Side chain substitutions in a helical minibinder

The starting design is a 92-residue minibinder that rests three of its helices against a large polyvalent protein associated domain-containing protein from Bacillota. All structures and effects described here come from a structure prediction model, not from binding measurements.

The target sequence, which may be one domain of the protein: MTSIYYQANRSYPLTQSEQEQVAQILKECEKSYPFPERGEALRQYSYDPADPACIFSGSAKLPYPYDDDDETMEMQTEALFFLIEWLTSVRRVIPDAQWDASLEDVELIWDEENGYRLMTNEEYEDYY

The starting binder: SRRAQRLRAAAILAALSFRSSGGRDPRKYMVRLFIAIGKDVTKEELENAFELLYLELGAEGFRIVKRAFREVARELGMEEKLEFVLEKFENI

The binder's first helix lies across target residues including Thr77, Phe81, Leu103 and Leu118, and its Arg19 forms a salt bridge with target Asp105. The second helix meets the target at Asp70 and Met73, and the third at Asn121, Tyr124 and Glu125. Each mutant is made from, and compared with, the best design so far, called the template.

What happens on changing alanine 9 to glutamate and leucine 52 to alanine? Ala9, in the first helix, sits against target Phe81, while Leu52, in the third, touches target Asn121 and Tyr124.

Result: Predicted affinity is far lower, and the binder cannot be placed with confidence. A charge beside an aromatic ring and the loss of leucine's packing could each be costly, but the pair does not separate them.

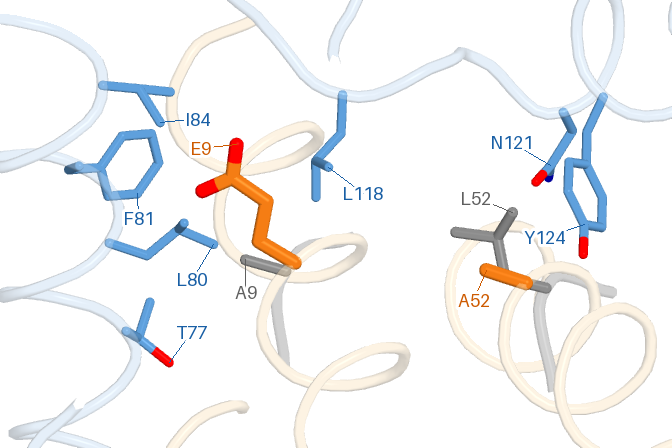
Alanine 9 to glutamate and leucine 52 to alanine, with old side chains gray, new ones orange, and target residues such as Phe81 and Tyr124 blue. Each close-up shows one of several predicted models, with close polar atoms joined by dashes; the text counts only contacts that most of the models share.

What about isoleucine 35 to tyrosine? This second-helix residue leans on target Asp70.

Result: Predicted binding is about the same, so the template stays. Tyr35 still meets Asp70, and binder Arg32 picks up target Pro65. The site seems to have room for a ring without rewarding it.

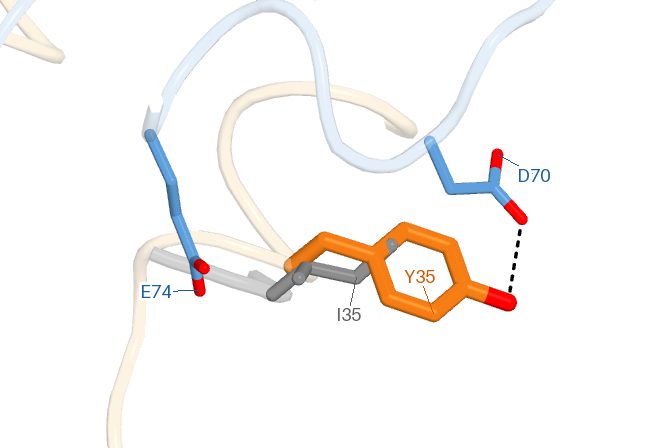
Isoleucine 35 to tyrosine, beside target Asp70 and Glu74.

How does alanine 9 to asparagine fare alongside arginine 32 to lysine? Ala9 touches target Phe81, and Arg32, in the second helix, touches target Met73.

Result: The mutant is a much poorer predicted binder, with no reliable bound arrangement. A larger, polar residue may fit badly against Phe81, though the lysine could also be responsible.

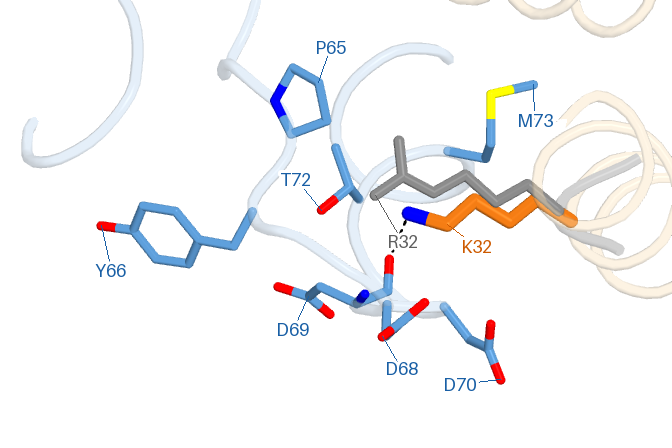
Arginine 32 to lysine, near target Asp68, Asp70 and Met73.

What does leucine 13 to tyrosine do? From the first helix, Leu13 nestles among target Met73, Gln76, Thr77 and Leu103.

Result: The substitution is predicted to impair binding, and the binder's placement becomes uncertain. Tyrosine's ring and hydroxyl are probably too much for a space that suits leucine.

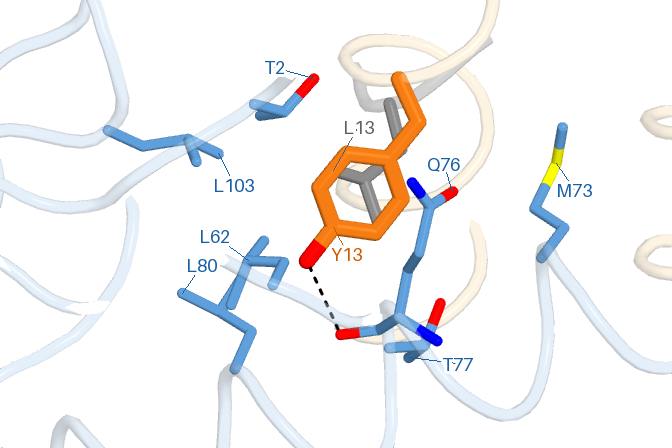
Leucine 13 to tyrosine, among target Met73, Gln76, Thr77 and Leu103.

Does asparagine 48 to alanine matter? Asn48, in the third helix, hydrogen bonds to target Asn121 through its backbone.

Result: Predicted affinity hardly moves. Alanine keeps the bond, which does not require the asparagine side chain.

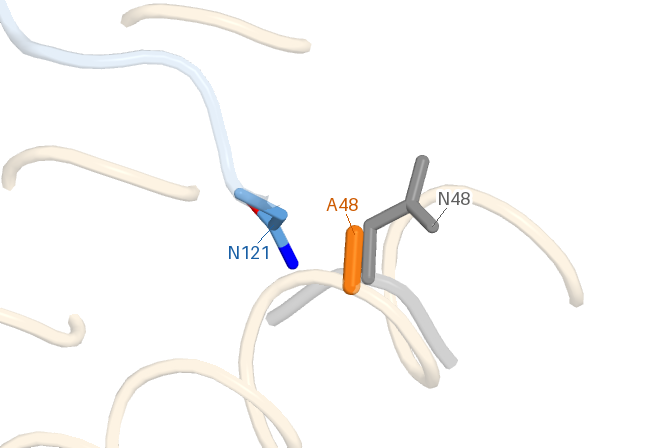
Asparagine 48 to alanine, beside target Asn121.

What follows from changing glutamate 56 to methionine? Glu56, in the third helix, lies against target Tyr124 and hydrogen bonds to it, while sitting close to target Asp105.

Result: Predicted affinity is far higher, and this mutant becomes the template. Met56 still lies against Tyr124. Binder Leu55 gains target Asn121, binder Ile12 loses Tyr124, and binder Glu51 is no longer close to target Glu125. Relief of repulsion between negative charges, with a nonpolar partner for the ring, likely outweighs the lost hydrogen bond.

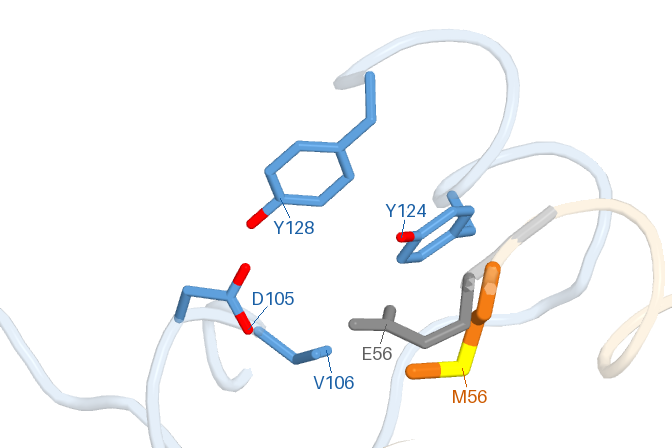
Glutamate 56 to methionine, near target Asp105 and Tyr124.

How does the binder respond to leucine 16 to valine? Leu16, in the first helix, contacts target Leu103 and Glu104.

Result: The two designs perform alike in silico, and leucine stays. The shorter valine reaches only Glu104, suggesting that this contact with Leu103 is dispensable.

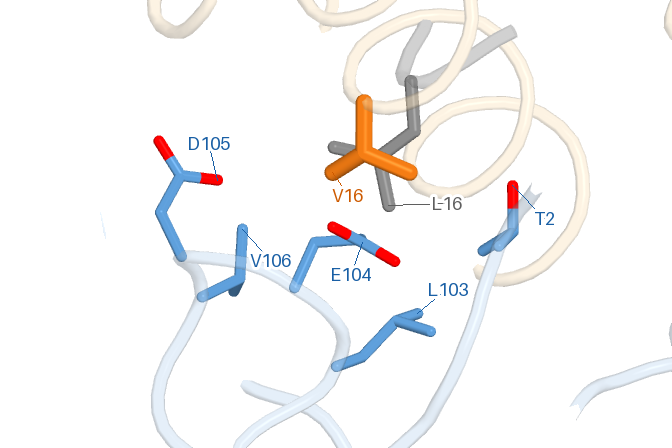
Leucine 16 to valine, beside target Leu103 and Glu104.

What about valine 31 to arginine? Val31, in the second helix, has no consistent contact with the target.

Result: The mutant is a better predicted binder and takes over as the template. Arg31 only grazes target Asp70. Elsewhere, binder Arg8 gains target Thr120, and binder Leu13 and Ala36 gain contact with target Met73. A positive charge plausibly suits the acidic target loop from Asp68 to Asp70, even without close packing.

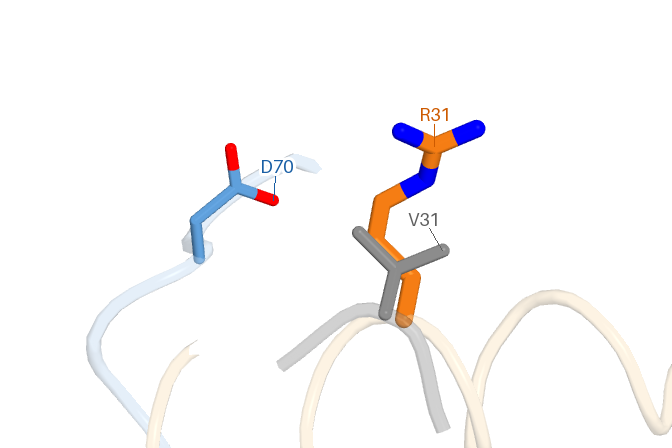
Valine 31 to arginine, near target Asp70.

What is the effect of asparagine 48 to lysine? The template's Asn48 still makes its backbone bond to target Asn121.

Result: Expected binding is essentially unchanged. The bond persists, and binder Arg6 gains contact with target Thr77. As with alanine, side chain identity appears to matter little here.

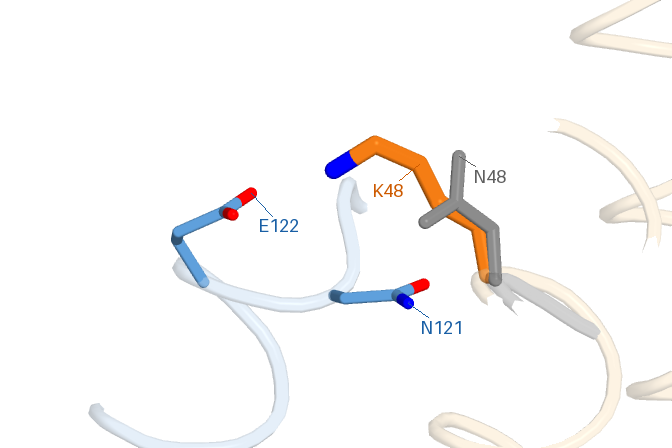
Asparagine 48 to lysine, near target Asn121 and Glu122.

What comes of pairing leucine 33 to phenylalanine with phenylalanine 69 to serine? Leu33, in the second helix, brushes target Met73, while Phe69, in the fourth, makes no lasting target contact.

Result: The pair outperforms the template in silico, and both substitutions are carried forward. Phe33 settles against Met73, and Ser69 stays out of the interface. Binder Gln5 gains a hydrogen bond to the backbone of target Leu118, and binder Arg6 meets target Thr77 and Phe81, though binder Leu13 loses target Leu103. This mutant alone cannot assign the credit to either substitution.

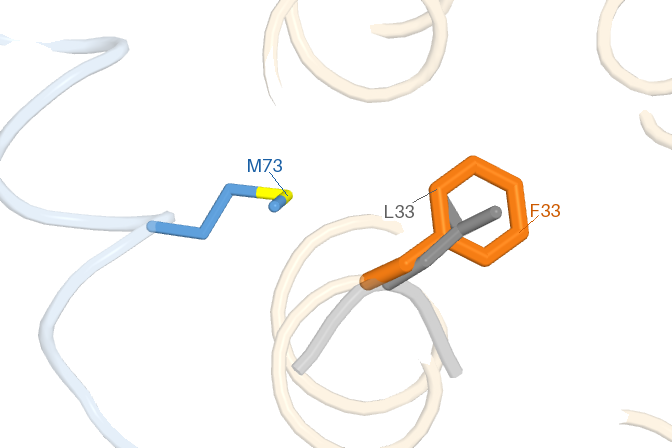
Leucine 33 to phenylalanine, beside target Met73.

Does alanine 36 to serine make a difference? Ala36, in the second helix, rests on target Met73 and Glu74.

Result: Predicted affinity stays level. Ser36 keeps only Met73. Binder Arg32 gains a hydrogen bond to the backbone of target Tyr66, while binder Arg6 and Lys28 let go of target Phe81 and Asp68, respectively. The small hydroxyl seems to be tolerated.

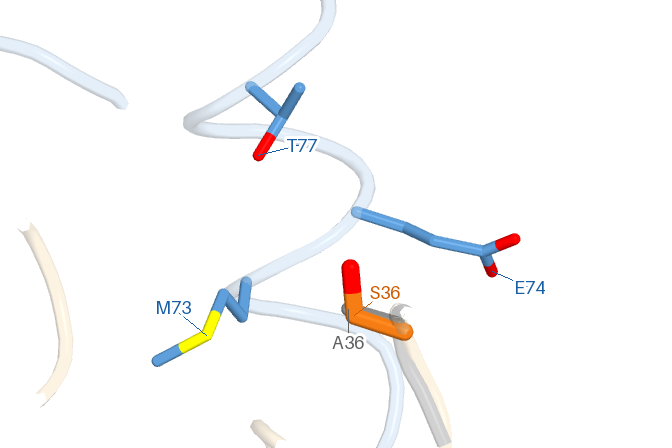
Alanine 36 to serine, near target Met73, Glu74 and Thr77.

How do arginine 6 to tyrosine and asparagine 48 to glutamate fare together? Arg6, in the first helix, spans target Thr77 and Phe81, and the Asn48 backbone bonds to target Asn121.

Result: This is a comparable predicted binder, and neither substitution is kept. Tyr6 touches only Thr77, Glu48 preserves the backbone bond, and binder Lys28 loses its salt bridge to target Asp68. Both positions look permissive.

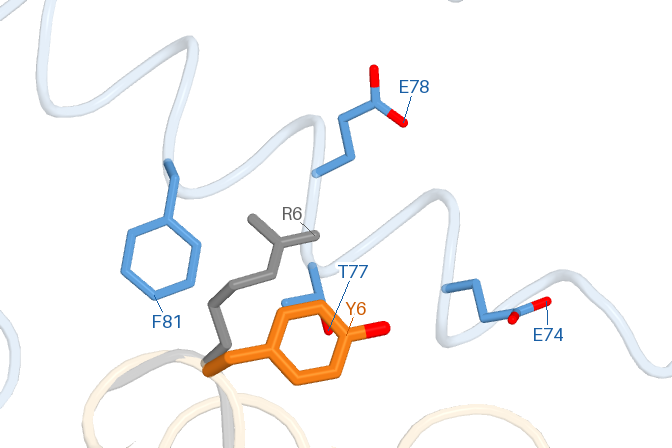
Arginine 6 to tyrosine, near target Thr77 and Phe81.

What does leucine 55 to tyrosine do? Leu55, in the third helix, lies across target Asn121, Tyr124 and Glu125.

Result: Little changes in predicted binding. Tyr55 keeps those partners and adds a hydrogen bond to Glu125, while some second-helix contacts shift. The new bond may only replace one that water would otherwise supply.

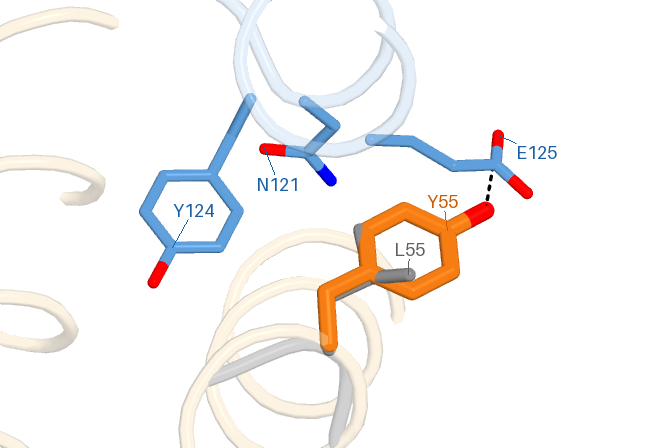
Leucine 55 to tyrosine, beside target Asn121, Tyr124 and Glu125.

What happens with arginine 8 to valine plus alanine 9 to tryptophan? Arg8 touches target Thr120 and hydrogen bonds to the backbone of target Met119. Its neighbour Ala9 faces target Phe81.

Result: The mutant is expected to be a far weaker binder. Val8 meets target Leu118, and Trp9 reaches target Leu62, Gln76, Thr77, Leu80 and Leu103, hydrogen bonding to Thr77. Yet binder Ile12, Leu13 and Leu16 lose target Leu118, Gln76 and Leu103, respectively. The bulky ring may displace the first helix, although the valine's share is unknown.

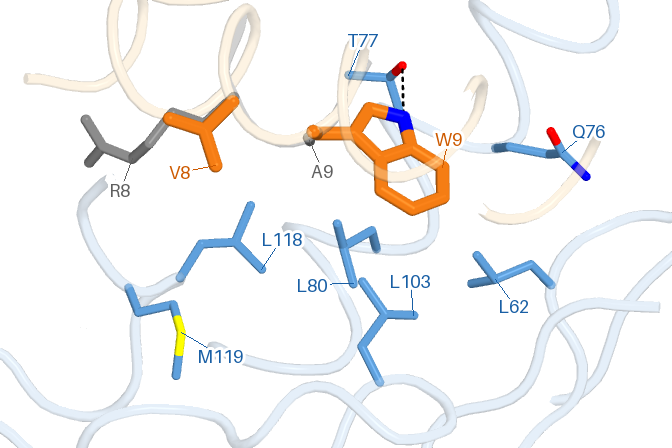
Arginine 8 to valine and alanine 9 to tryptophan, near target Thr77, Leu80 and Leu118.

What about isoleucine 12 to valine? Ile12, in the first helix, sits against target Leu118.

Result: Predicted affinity is similar. Val12 only skims target Leu103 and Val106, while binder Gln5 now rests against Leu118, perhaps compensating for the smaller side chain.

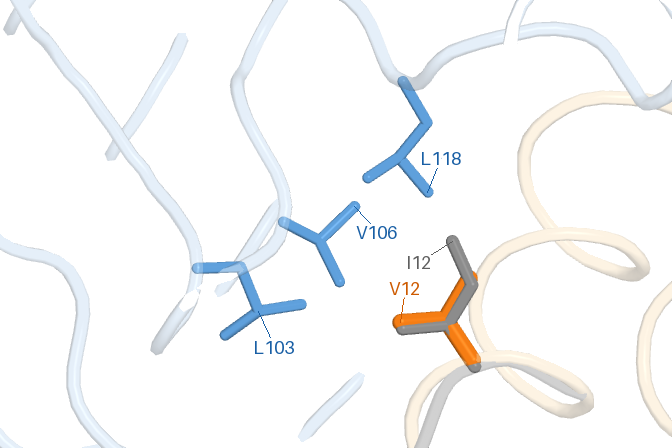
Isoleucine 12 to valine, near target Leu103, Val106 and Leu118.

What follows from returning phenylalanine 33 to leucine, with Ser69 still in place? Phe33 lies against target Met73.

Result: The mutant roughly matches the template in silico, and Phe33 stays. Leu33 makes only light contact with Met73, and other contacts come and go. The ring therefore seems unnecessary, which points toward Ser69 in the earlier gain, though target contacts do not explain how.

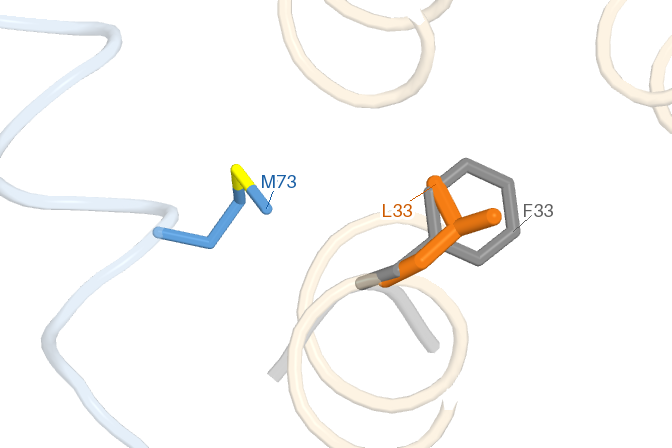
Phenylalanine 33 to leucine, beside target Met73.

How does arginine 8 to glutamate fare? Arg8 bonds to the backbone of target Met119 and touches target Thr120.

Result: Reversing the charge has little predicted effect. Glu8 merely brushes the target from Leu118 to Asn121, and binder Gln5 loses its bond to Leu118. Arg8 appears replaceable, making tryptophan the likelier culprit in the mutant carrying Val8 and Trp9.

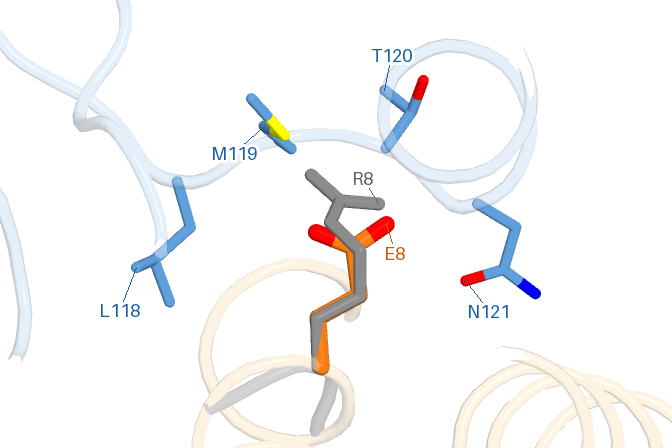
Arginine 8 to glutamate, near target Met119 and Thr120.

What is the effect of leucine 55 to arginine? Leu55 contacts target Asn121, Tyr124 and Glu125.

Result: Predicted binding holds about steady, and leucine is kept. Arg55 retains Tyr124 and forms a salt bridge with Glu125, but it leaves Asn121, as does the hydrogen bond from binder Glu51. The gains and losses may cancel.

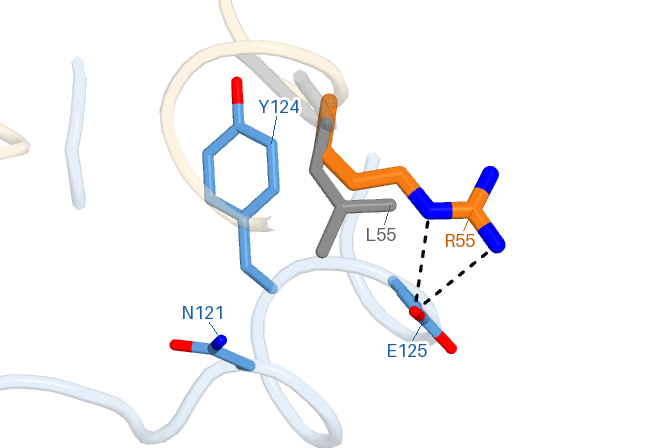
Leucine 55 to arginine, beside target Asn121, Tyr124 and Glu125.

The best design of the series combines valine 31 to arginine, leucine 33 to phenylalanine, glutamate 56 to methionine and phenylalanine 69 to serine. Its interface is confidently modelled, and its predicted affinity is far higher than the starting design's.

Its sequence: SRRAQRLRAAAILAALSFRSSGGRDPRKYMRRFFIAIGKDVTKEELENAFELLYLMLGAEGFRIVKRASREVARELGMEEKLEFVLEKFENI

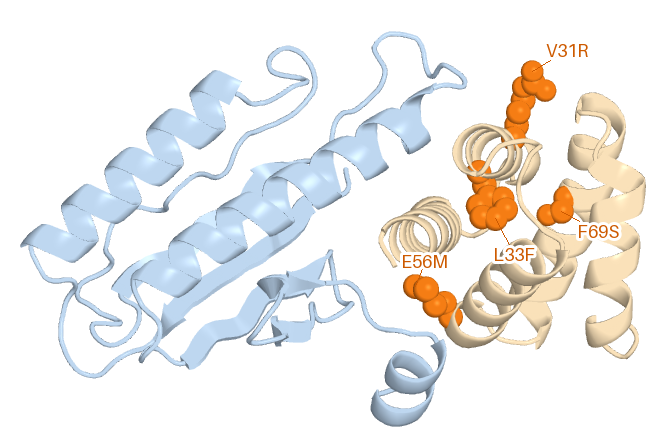
The final complex, with the target pale blue, the binder pale orange, and side chains that differ from the start as orange spheres.

Against this target, the predictions favor a closely fitting first helix, with small Ala9 against target Phe81, aliphatic Leu13 against target Met73 and Gln76, and Arg19 paired with target Asp105. On the second helix they favor positive charge facing the acidic loop. In the best design, binder Lys28 and Arg32 form salt bridges with target Asp68, and binder Arg31 forms one with target Asp70. On the third helix they favor nonpolar side chains around target Tyr124, supplied by Leu52, Leu55 and Met56, with the clearest evidence for Met56.

Binder position 48 bonds through its backbone and accepts varied side chains, and the alternatives tried singly at 8, 12, 16, 33, 35, 36 and 55 make little predicted difference, even when they add a hydrogen bond or salt bridge. The predictions argue against an acid at binder position 56, near target Asp105, and against tyrosine at 13. Bulky or polar residues at 9 also look best avoided, although each was tried only alongside another substitution.